Refining a minibinder against a 3-hydroxyacyl-CoA dehydrogenase

An arginine on a strand of the target, a 3-hydroxyacyl-CoA dehydrogenase from Microbacteriaceae, offered a binder a positive charge, a long stem for packing and an accessible backbone. It belonged to a site made mostly of strands, where hydrophobic and charged residues lay side by side. All structures and outcomes here were computed by a predictive model, not measured.

Target sequence: MSLPLSAFDYRTLPLEAPALAKQEPVTTFFAPQPTARADLPDPEPVLARLTLLALEILEGSREIDQIARWLDDAVYRQLHKRVVLAARTRSLQGRSPRRVPFTLGRVVITEPRDGVVEGVVLVHARVRTRAVAIRLEGFDSRWRATAINVL

Starting binder, 90 residues: DDDDYWEKLVAYVKPMLDYYNKFRKKADDDDDDDDDDDDKKKISKDKAKELKKKFEKLRKEFSKDHPEAADMAFRILKAIIADFFKIPIQ

Computed backbone of the complex, before any changes:
Amino acid sequence: MSLPLSAFDYRTLPLEAPALAKQEPVTTFFAPQPTARADLPDPEPVLARLTLLALEILEGSREIDQIARWLDDAVYRQLHKRVVLAARTRSLQGRSPRRVPFTLGRVVITEPRDGVVEGVVLVHARVRTRAVAIRLEGFDSRWRATAINVL
Amino acid sequence: DDDDYWEKLVAYVKPMLDYYNKFRKKADDDDDDDDDDDDKKKISKDKAKELKKKFEKLRKEFSKDHPEAADMAFRILKAIIADFFKIPIQ
Repeated sequence: MSLPLSAFDYRTLPLEAPALAKQEPVTTFFAPQPTARADLPDPEPVLARLTLLALEILEGSREIDQIARWLDDAVYRQLHKRVVLAARTRSLQGRSPRRVPFTLGRVVITEPRDGVVEGVVLVHARVRTRAVAIRLEGFDSRWRATAINVL
Repeated sequence: DDDDYWEKLVAYVKPMLDYYNKFRKKADDDDDDDDDDDDKKKISKDKAKELKKKFEKLRKEFSKDHPEAADMAFRILKAIIADFFKIPIQ
């Protein structure tokens, strides 16, 4: 016995080097880089714009893919679920998508840390006031929404 | 942490909005005017004070749970009141 069987198994086993070399940590290492607040644009117009677009998307008058570049994957999936449910509800009720008139109100903004903004945009319609809570994080010199909650 | 803060903020703002919307509807029925459309002058100081008192009570309750989220929720409520009095709905 010149060599143990386990030594041959290790030596003769082809490593799945592509899978290990393509491990997700390497992909994460090259992920979009956080951007300092000083290098990011004014967040208030972004918060206002995303609010308008998110509401239109939920009402069925706008496609979610028009804002997908502003959303991280988790937010996109969450919003898409709401869009599908809202569309199903309208269909069951025999209604079509329609725009509801509203006016944007104040935007309440905090910056809990550099390059992170948490904002709430007030939305005034005739029958009620709503709020849209949005968290923005700076990546690659752009704001990206990491949370959107339409209240 | 950030996820807990955000979850608490959303959870606090929603009931405050619900209260405001019921309060606003009740105030409109009682006054029978259009103040919230173009003219803010008709909303009485007593009604604004009542709304602020309710929001302060909610803030105190939420502050026991998550003080930072409660503080932000209270800032949002102050903004709702300011919009109601200052910016006409277009």

From binder helix 1, Trp6 lay against target Glu118, Ala133, Ile134, Arg135 and Ala147 and hydrogen-bonded to Asn149. From helix 3, Asp83 formed a salt bridge with the arginine, target Arg106, while Met72, Ile76 and Ile80 covered target Val108, Thr110, Val120 and Leu122. Each candidate was made by mutating the best binder so far, called the parent.

Arg75→Lys/Ala82→Lys, both in helix 3, was predicted to stabilize binding and became the parent. Lys75 gave up the arginine's hydrogen bond to the backbone of target Ile109 and only grazed Val108 and Thr110. Lys82 rested on target Arg106, as alanine had. These contacts did not explain the gain.

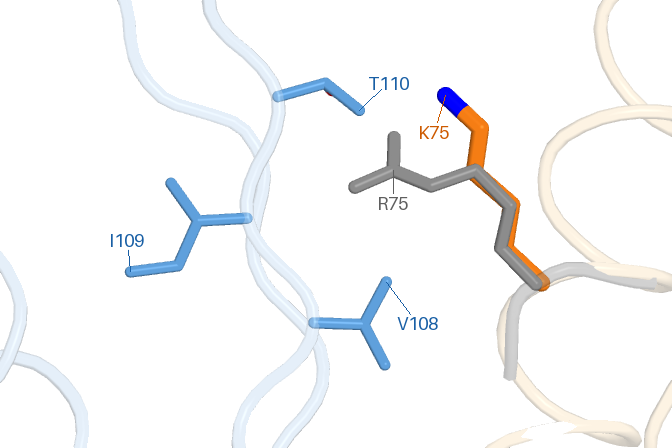
Arg75→Lys beside target Val108, Ile109 and Thr110, with the old side chain gray, the new one orange and target residues blue. In every panel, a dashed line is a polar contact in that particular model; the text goes by what most predictions agree on, which may be fewer bonds.

With Trp6→Asn/Met72→Val, predicted binding deteriorated sharply. The binder could no longer be placed reliably on the target. Both helices had lost a large nonpolar side chain, which probably left too little surface to bury, although the two effects could not be separated.

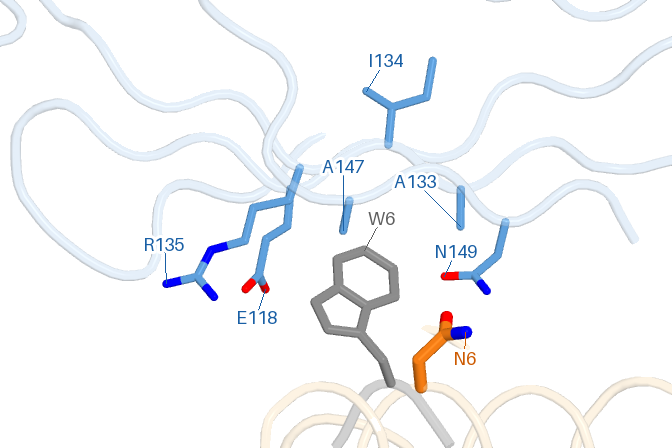
Trp6→Asn, laid onto the earlier design's pose, with target Glu118, Ala133, Ile134, Arg135, Ala147 and Asn149.

When Met72→Leu was tried, modelled binding worsened. Methionine had touched target Val108 and Thr110, whereas leucine kept only Thr110. Both side chains are hydrophobic, so the likely fault was the shorter reach of branched leucine.

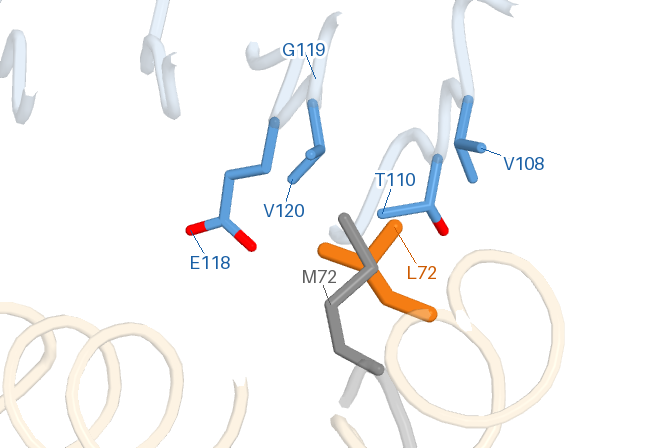
Met72→Leu with target Val108, Thr110, Glu118, Gly119 and Val120.

The Val10→Leu candidate was predicted to bind more tightly than the parent and replaced it. This helix 1 position met target Asn149 and Leu151 both before and after. The extra carbon presumably filled the space against the same partners more completely.

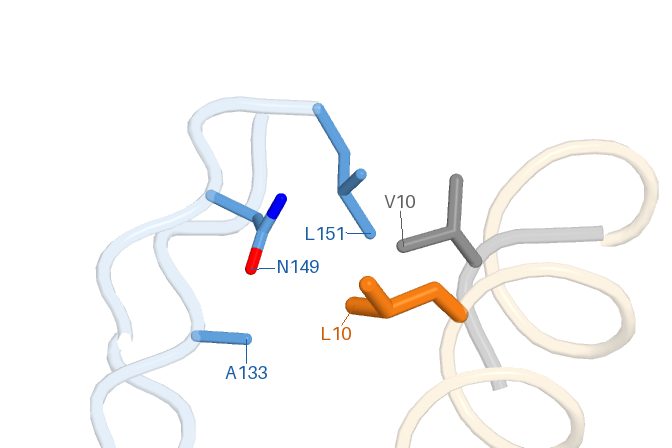
Val10→Leu with target Ala133, Asn149 and Leu151.

The binder bearing Ile87→Leu performed like the parent in the prediction and was not kept. This loop residue lost its contact with target His124, while binder Arg24 gained a hydrogen bond to the backbone of target Arg128. Either the changes offset each other or neither mattered much.

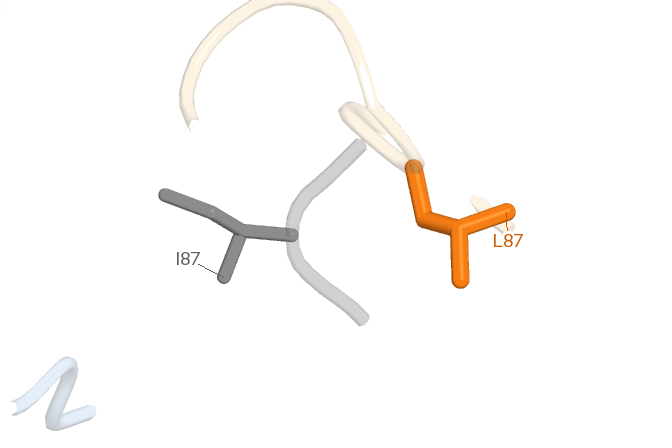
Ile87→Leu, with the old binder laid onto the new pose and no target residue near enough to draw.

Tyr20→Ser/Lys86→Gly/Pro88→Glu was computed to be stabilizing for binding, and all three mutations were carried forward. Ser20, in helix 1, lost the tyrosine's contact with target Thr129, and loop position 88 had no lasting partner in either form. Gly86 removed a positive charge near target Arg106. Elsewhere, binder Lys14 gained contact with target Leu151, binder Asp83 met target Leu122, and the charge of binder Lys82 drew close to Arg106. Relief of repulsion at position 86 may have helped, but no single mutation could be credited.

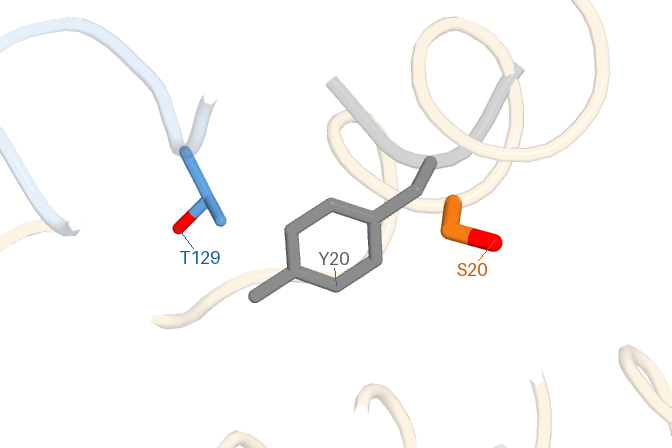
Tyr20→Ser beside target Thr129.

For Lys82→Arg, predicted binding deteriorated. Both side chains lay against target Arg106 and brought a like charge near it, so the contacts did not distinguish them. The bulkier guanidinium group may have been harder to accommodate beside another arginine.

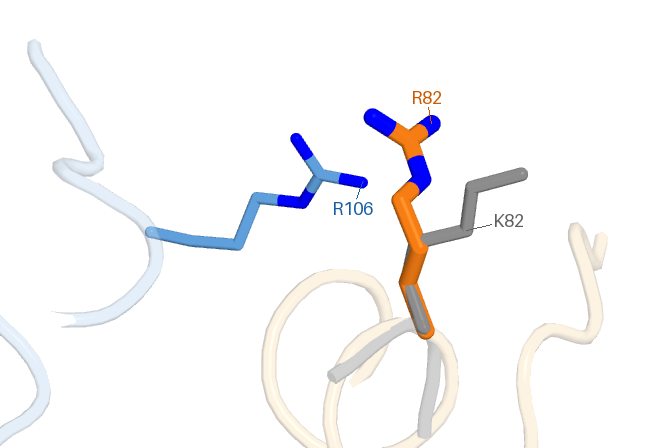
Lys82→Arg beside target Arg106.

The computed consequence of Ile80→Trp was weaker binding. Isoleucine had made a hydrophobic contact with target Leu122, but tryptophan instead touched and hydrogen-bonded to target Thr129. Binder Asp83 also lost Leu122, and binder Phe84 lost Thr129, suggesting that the large ring disturbed its neighbors.

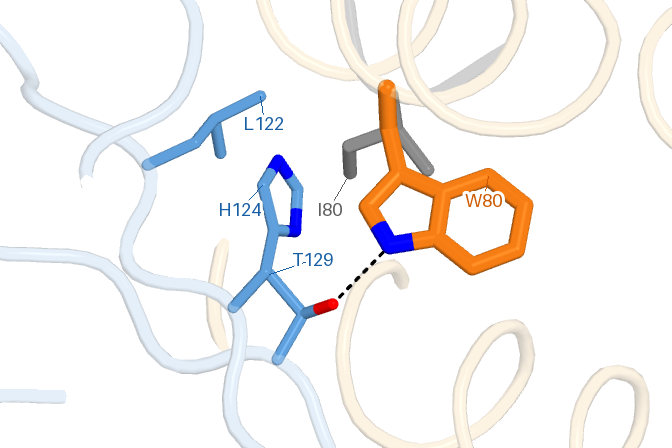
Ile80→Trp with target Leu122, His124 and Thr129.

The Phe84→Arg candidate was expected to bind far less tightly than the parent. Arginine kept this helix 3 position against target Thr129 and added a hydrogen bond to it, while binder Asn21 stopped packing there. The bond apparently could not repay the exchange of an aromatic ring for a positive charge at an arginine-rich site.

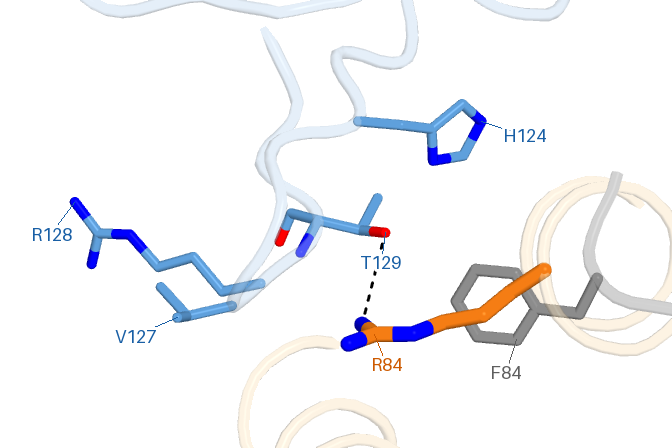
Phe84→Arg with target His124, Val127, Arg128 and Thr129.

The binder bearing Lys14→Tyr, in helix 1, about matched the parent in predicted binding and was set aside. Tyrosine removed a like charge near target Arg128 but only brushed Leu151, and binder Arg24 lost contacts with target Ala125 and Arg128. Reduced repulsion and poorer packing may have cancelled.

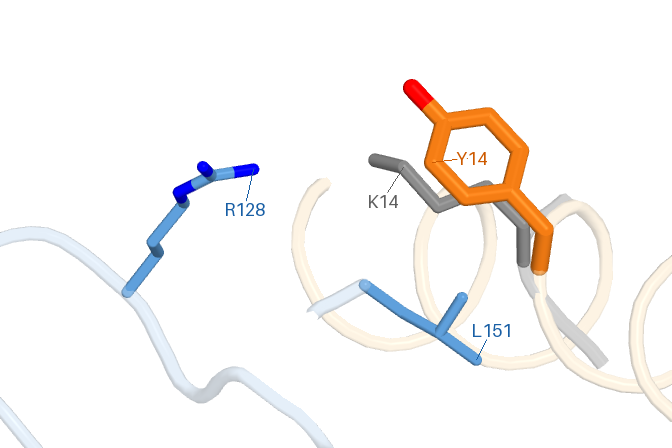
Lys14→Tyr with target Arg128 and Leu151.

Asp83→Val was predicted to be severely destabilizing for binding, and no dependable bound arrangement emerged. Aspartate had paired with the charge of target Arg106 and hydrogen-bonded to both its backbone and target His124. Valine can do none of this, so the polar network probably anchored helix 3.

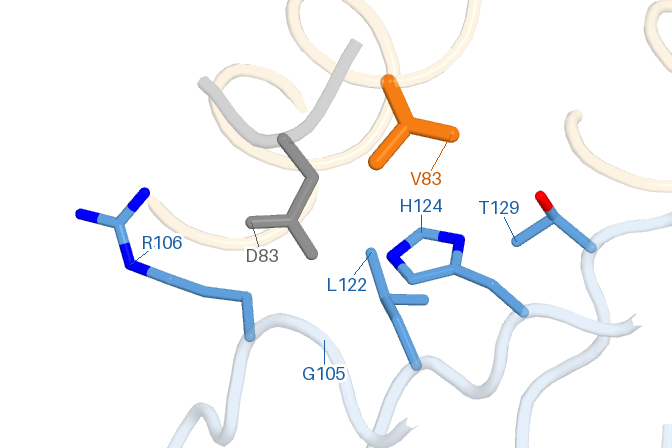
Asp83→Val with target Gly105, Arg106, Leu122, His124 and Thr129.

With Arg24→Tyr/Ile76→Leu, modelled binding deteriorated greatly. From helix 1, Arg24 had hydrogen-bonded to the backbone of target Ala125, Arg126 and Val127. Tyrosine kept only the bond to Ala125, though it lay along Val127, Arg128 and Thr129. Leu76 retained target Val120 but lost Val108. Either loss could have been responsible.

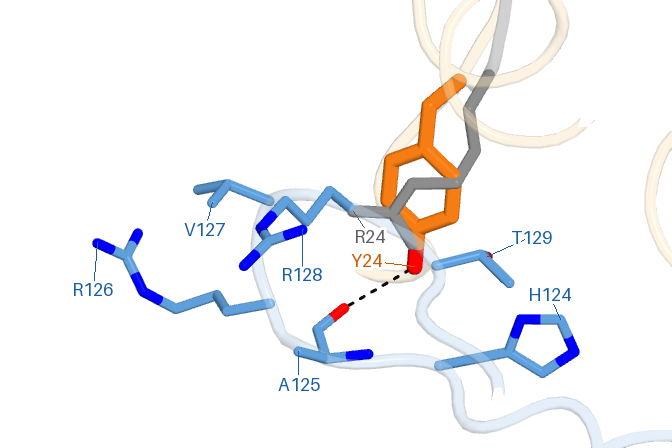
Arg24→Tyr with target residues His124 through Thr129.

When Ala79→Lys was introduced into helix 3, predicted binding worsened markedly. Lysine added target Val108 to the existing contact with Arg106, but binder Lys82 lost its packing against Arg106, and binder Arg24 let go of target Ala125 and Arg128. A long, positive side chain probably fitted poorly so near the target arginine.

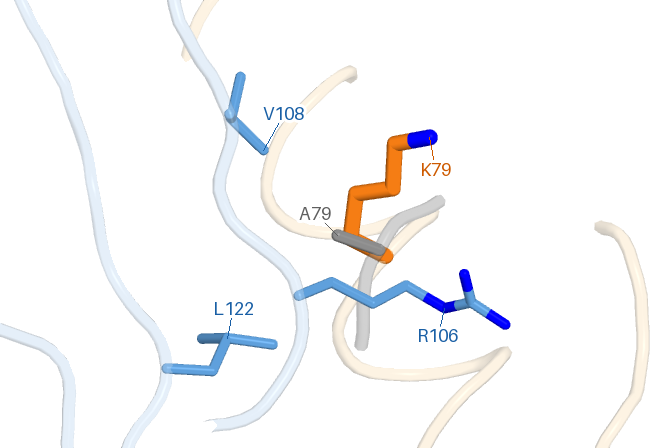
Ala79→Lys with target Arg106, Val108 and Leu122.

The Asp3→Phe/Ile76→Glu candidate was predicted to bind much less tightly than the parent, and its placement was uncertain. Asp3, in helix 1, had only skimmed target Arg135, whereas Ile76 had covered target Val108 and Val120. A carboxylate forced against these valines seemed the likelier cause, though it was not tested alone.

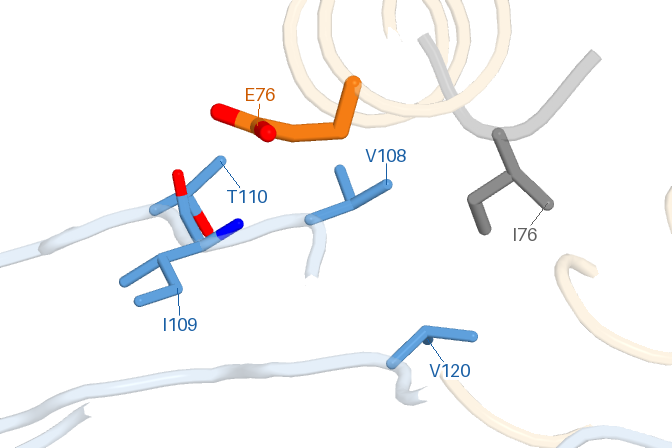
Ile76→Glu, laid onto the earlier design's pose, with target Val108, Ile109, Thr110 and Val120.

The binder bearing Ala79→Ile/Phe84→Tyr fell far short of the parent in the prediction. Ile79 added contact with target Leu122, and Tyr84 added a hydrogen bond to target Thr129, yet binder Asn21 and Arg24 both lost contacts. Extra bulk on helix 3, from either mutation, may have shifted helix 1.

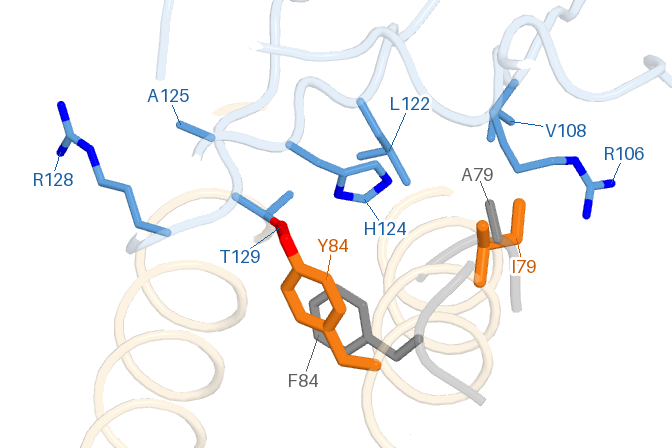
Ala79→Ile/Phe84→Tyr with target Arg106, Val108, Leu122, His124, Ala125, Arg128 and Thr129.

Trp6→Asn on its own was computed to be strongly destabilizing for binding. Asparagine left the tryptophan's whole patch, including the hydrogen bond to target Asn149, and bonded to target Gln78 instead. Losing the indole ring was thus enough for a large predicted loss even with binder Met72 intact.

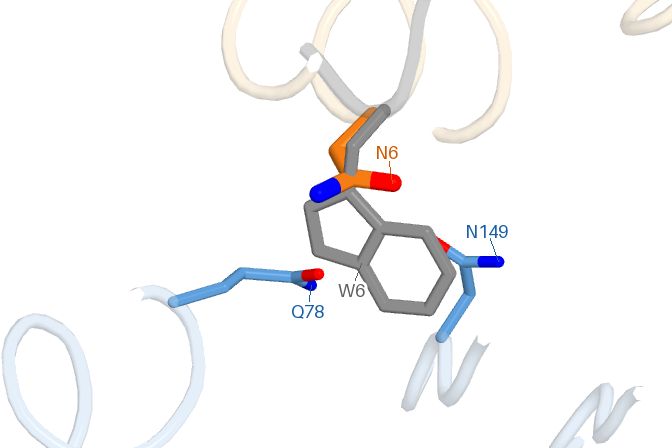
Trp6→Asn with target Gln78 and Asn149, the old binder laid onto the new pose.

For Tyr5→Leu/Arg24→Gln, expected binding declined. Tyr5 had lightly touched target Glu118, and Arg24 had bonded to the target backbone from Ala125 to Val127, but neither replacement in helix 1 found a lasting partner. Binder Leu17 also lost target Thr129 and Arg130. The missing backbone bonds were a plausible but unisolated cause.

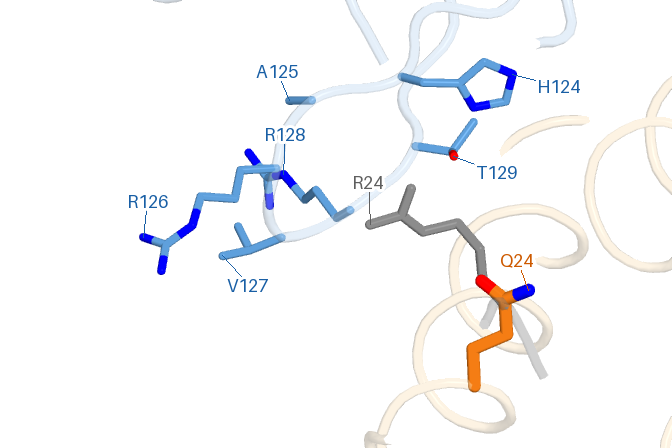
Arg24→Gln with target residues His124 through Thr129.

When Met72→Phe was tried, predicted binding improved, and the mutation was kept. Phenylalanine retained target Val108 and Thr110 and extended to Ile109, Glu118 and Gly119. Its flat ring covered more of the strands, where leucine had covered less, which probably outweighed contacts lost by binder Leu17, Asn21 and Arg24.

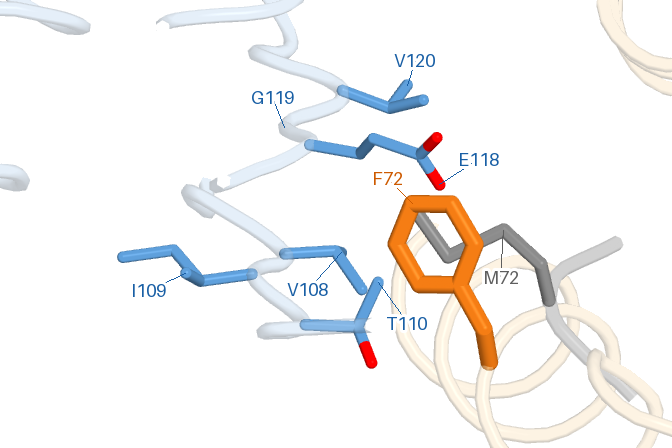
Met72→Phe with target Val108, Ile109, Thr110, Glu118, Gly119 and Val120.

This candidate was the best overall, with a confidently modelled interface and far better predicted binding than the start. It carried Val10→Leu/Tyr20→Ser/Met72→Phe/Arg75→Lys/Ala82→Lys/Lys86→Gly/Pro88→Glu.

Final binder: DDDDYWEKLLAYVKPMLDYSNKFRKKADDDDDDDDDDDDKKKISKDKAKELKKKFEKLRKEFSKDHPEAADFAFKILKAIIKDFFGIEIQ

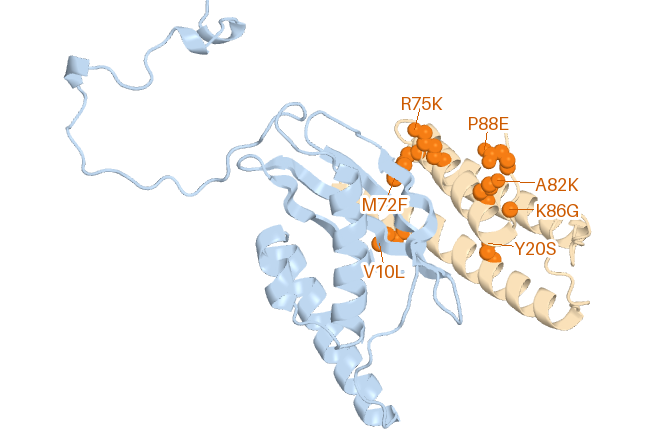
The final complex, with the target pale blue, the binder pale orange and side chains that differ from the start as orange spheres.

Against this target, the predictions favored a binder anchored by Trp6 on the patch around target Ala133 and by Asp83 at target Arg106 and His124. They also favored well-fitted hydrophobic side chains: Leu10 against target Leu151, Phe72 across the strands, Ile80 on target Leu122 and Phe84 on target Thr129. Ile76 on the target valines and Arg24 as a hydrogen-bond donor appeared worth keeping, although each was changed only alongside another mutation.

The predictions disfavored replacing either anchor, enlarging binder Ala79 or Ile80, and placing leucine at position 72 or arginine at 82 or 84. Better filling of the existing interface was generally preferred to new hydrogen bonds that came at the cost of neighboring contacts.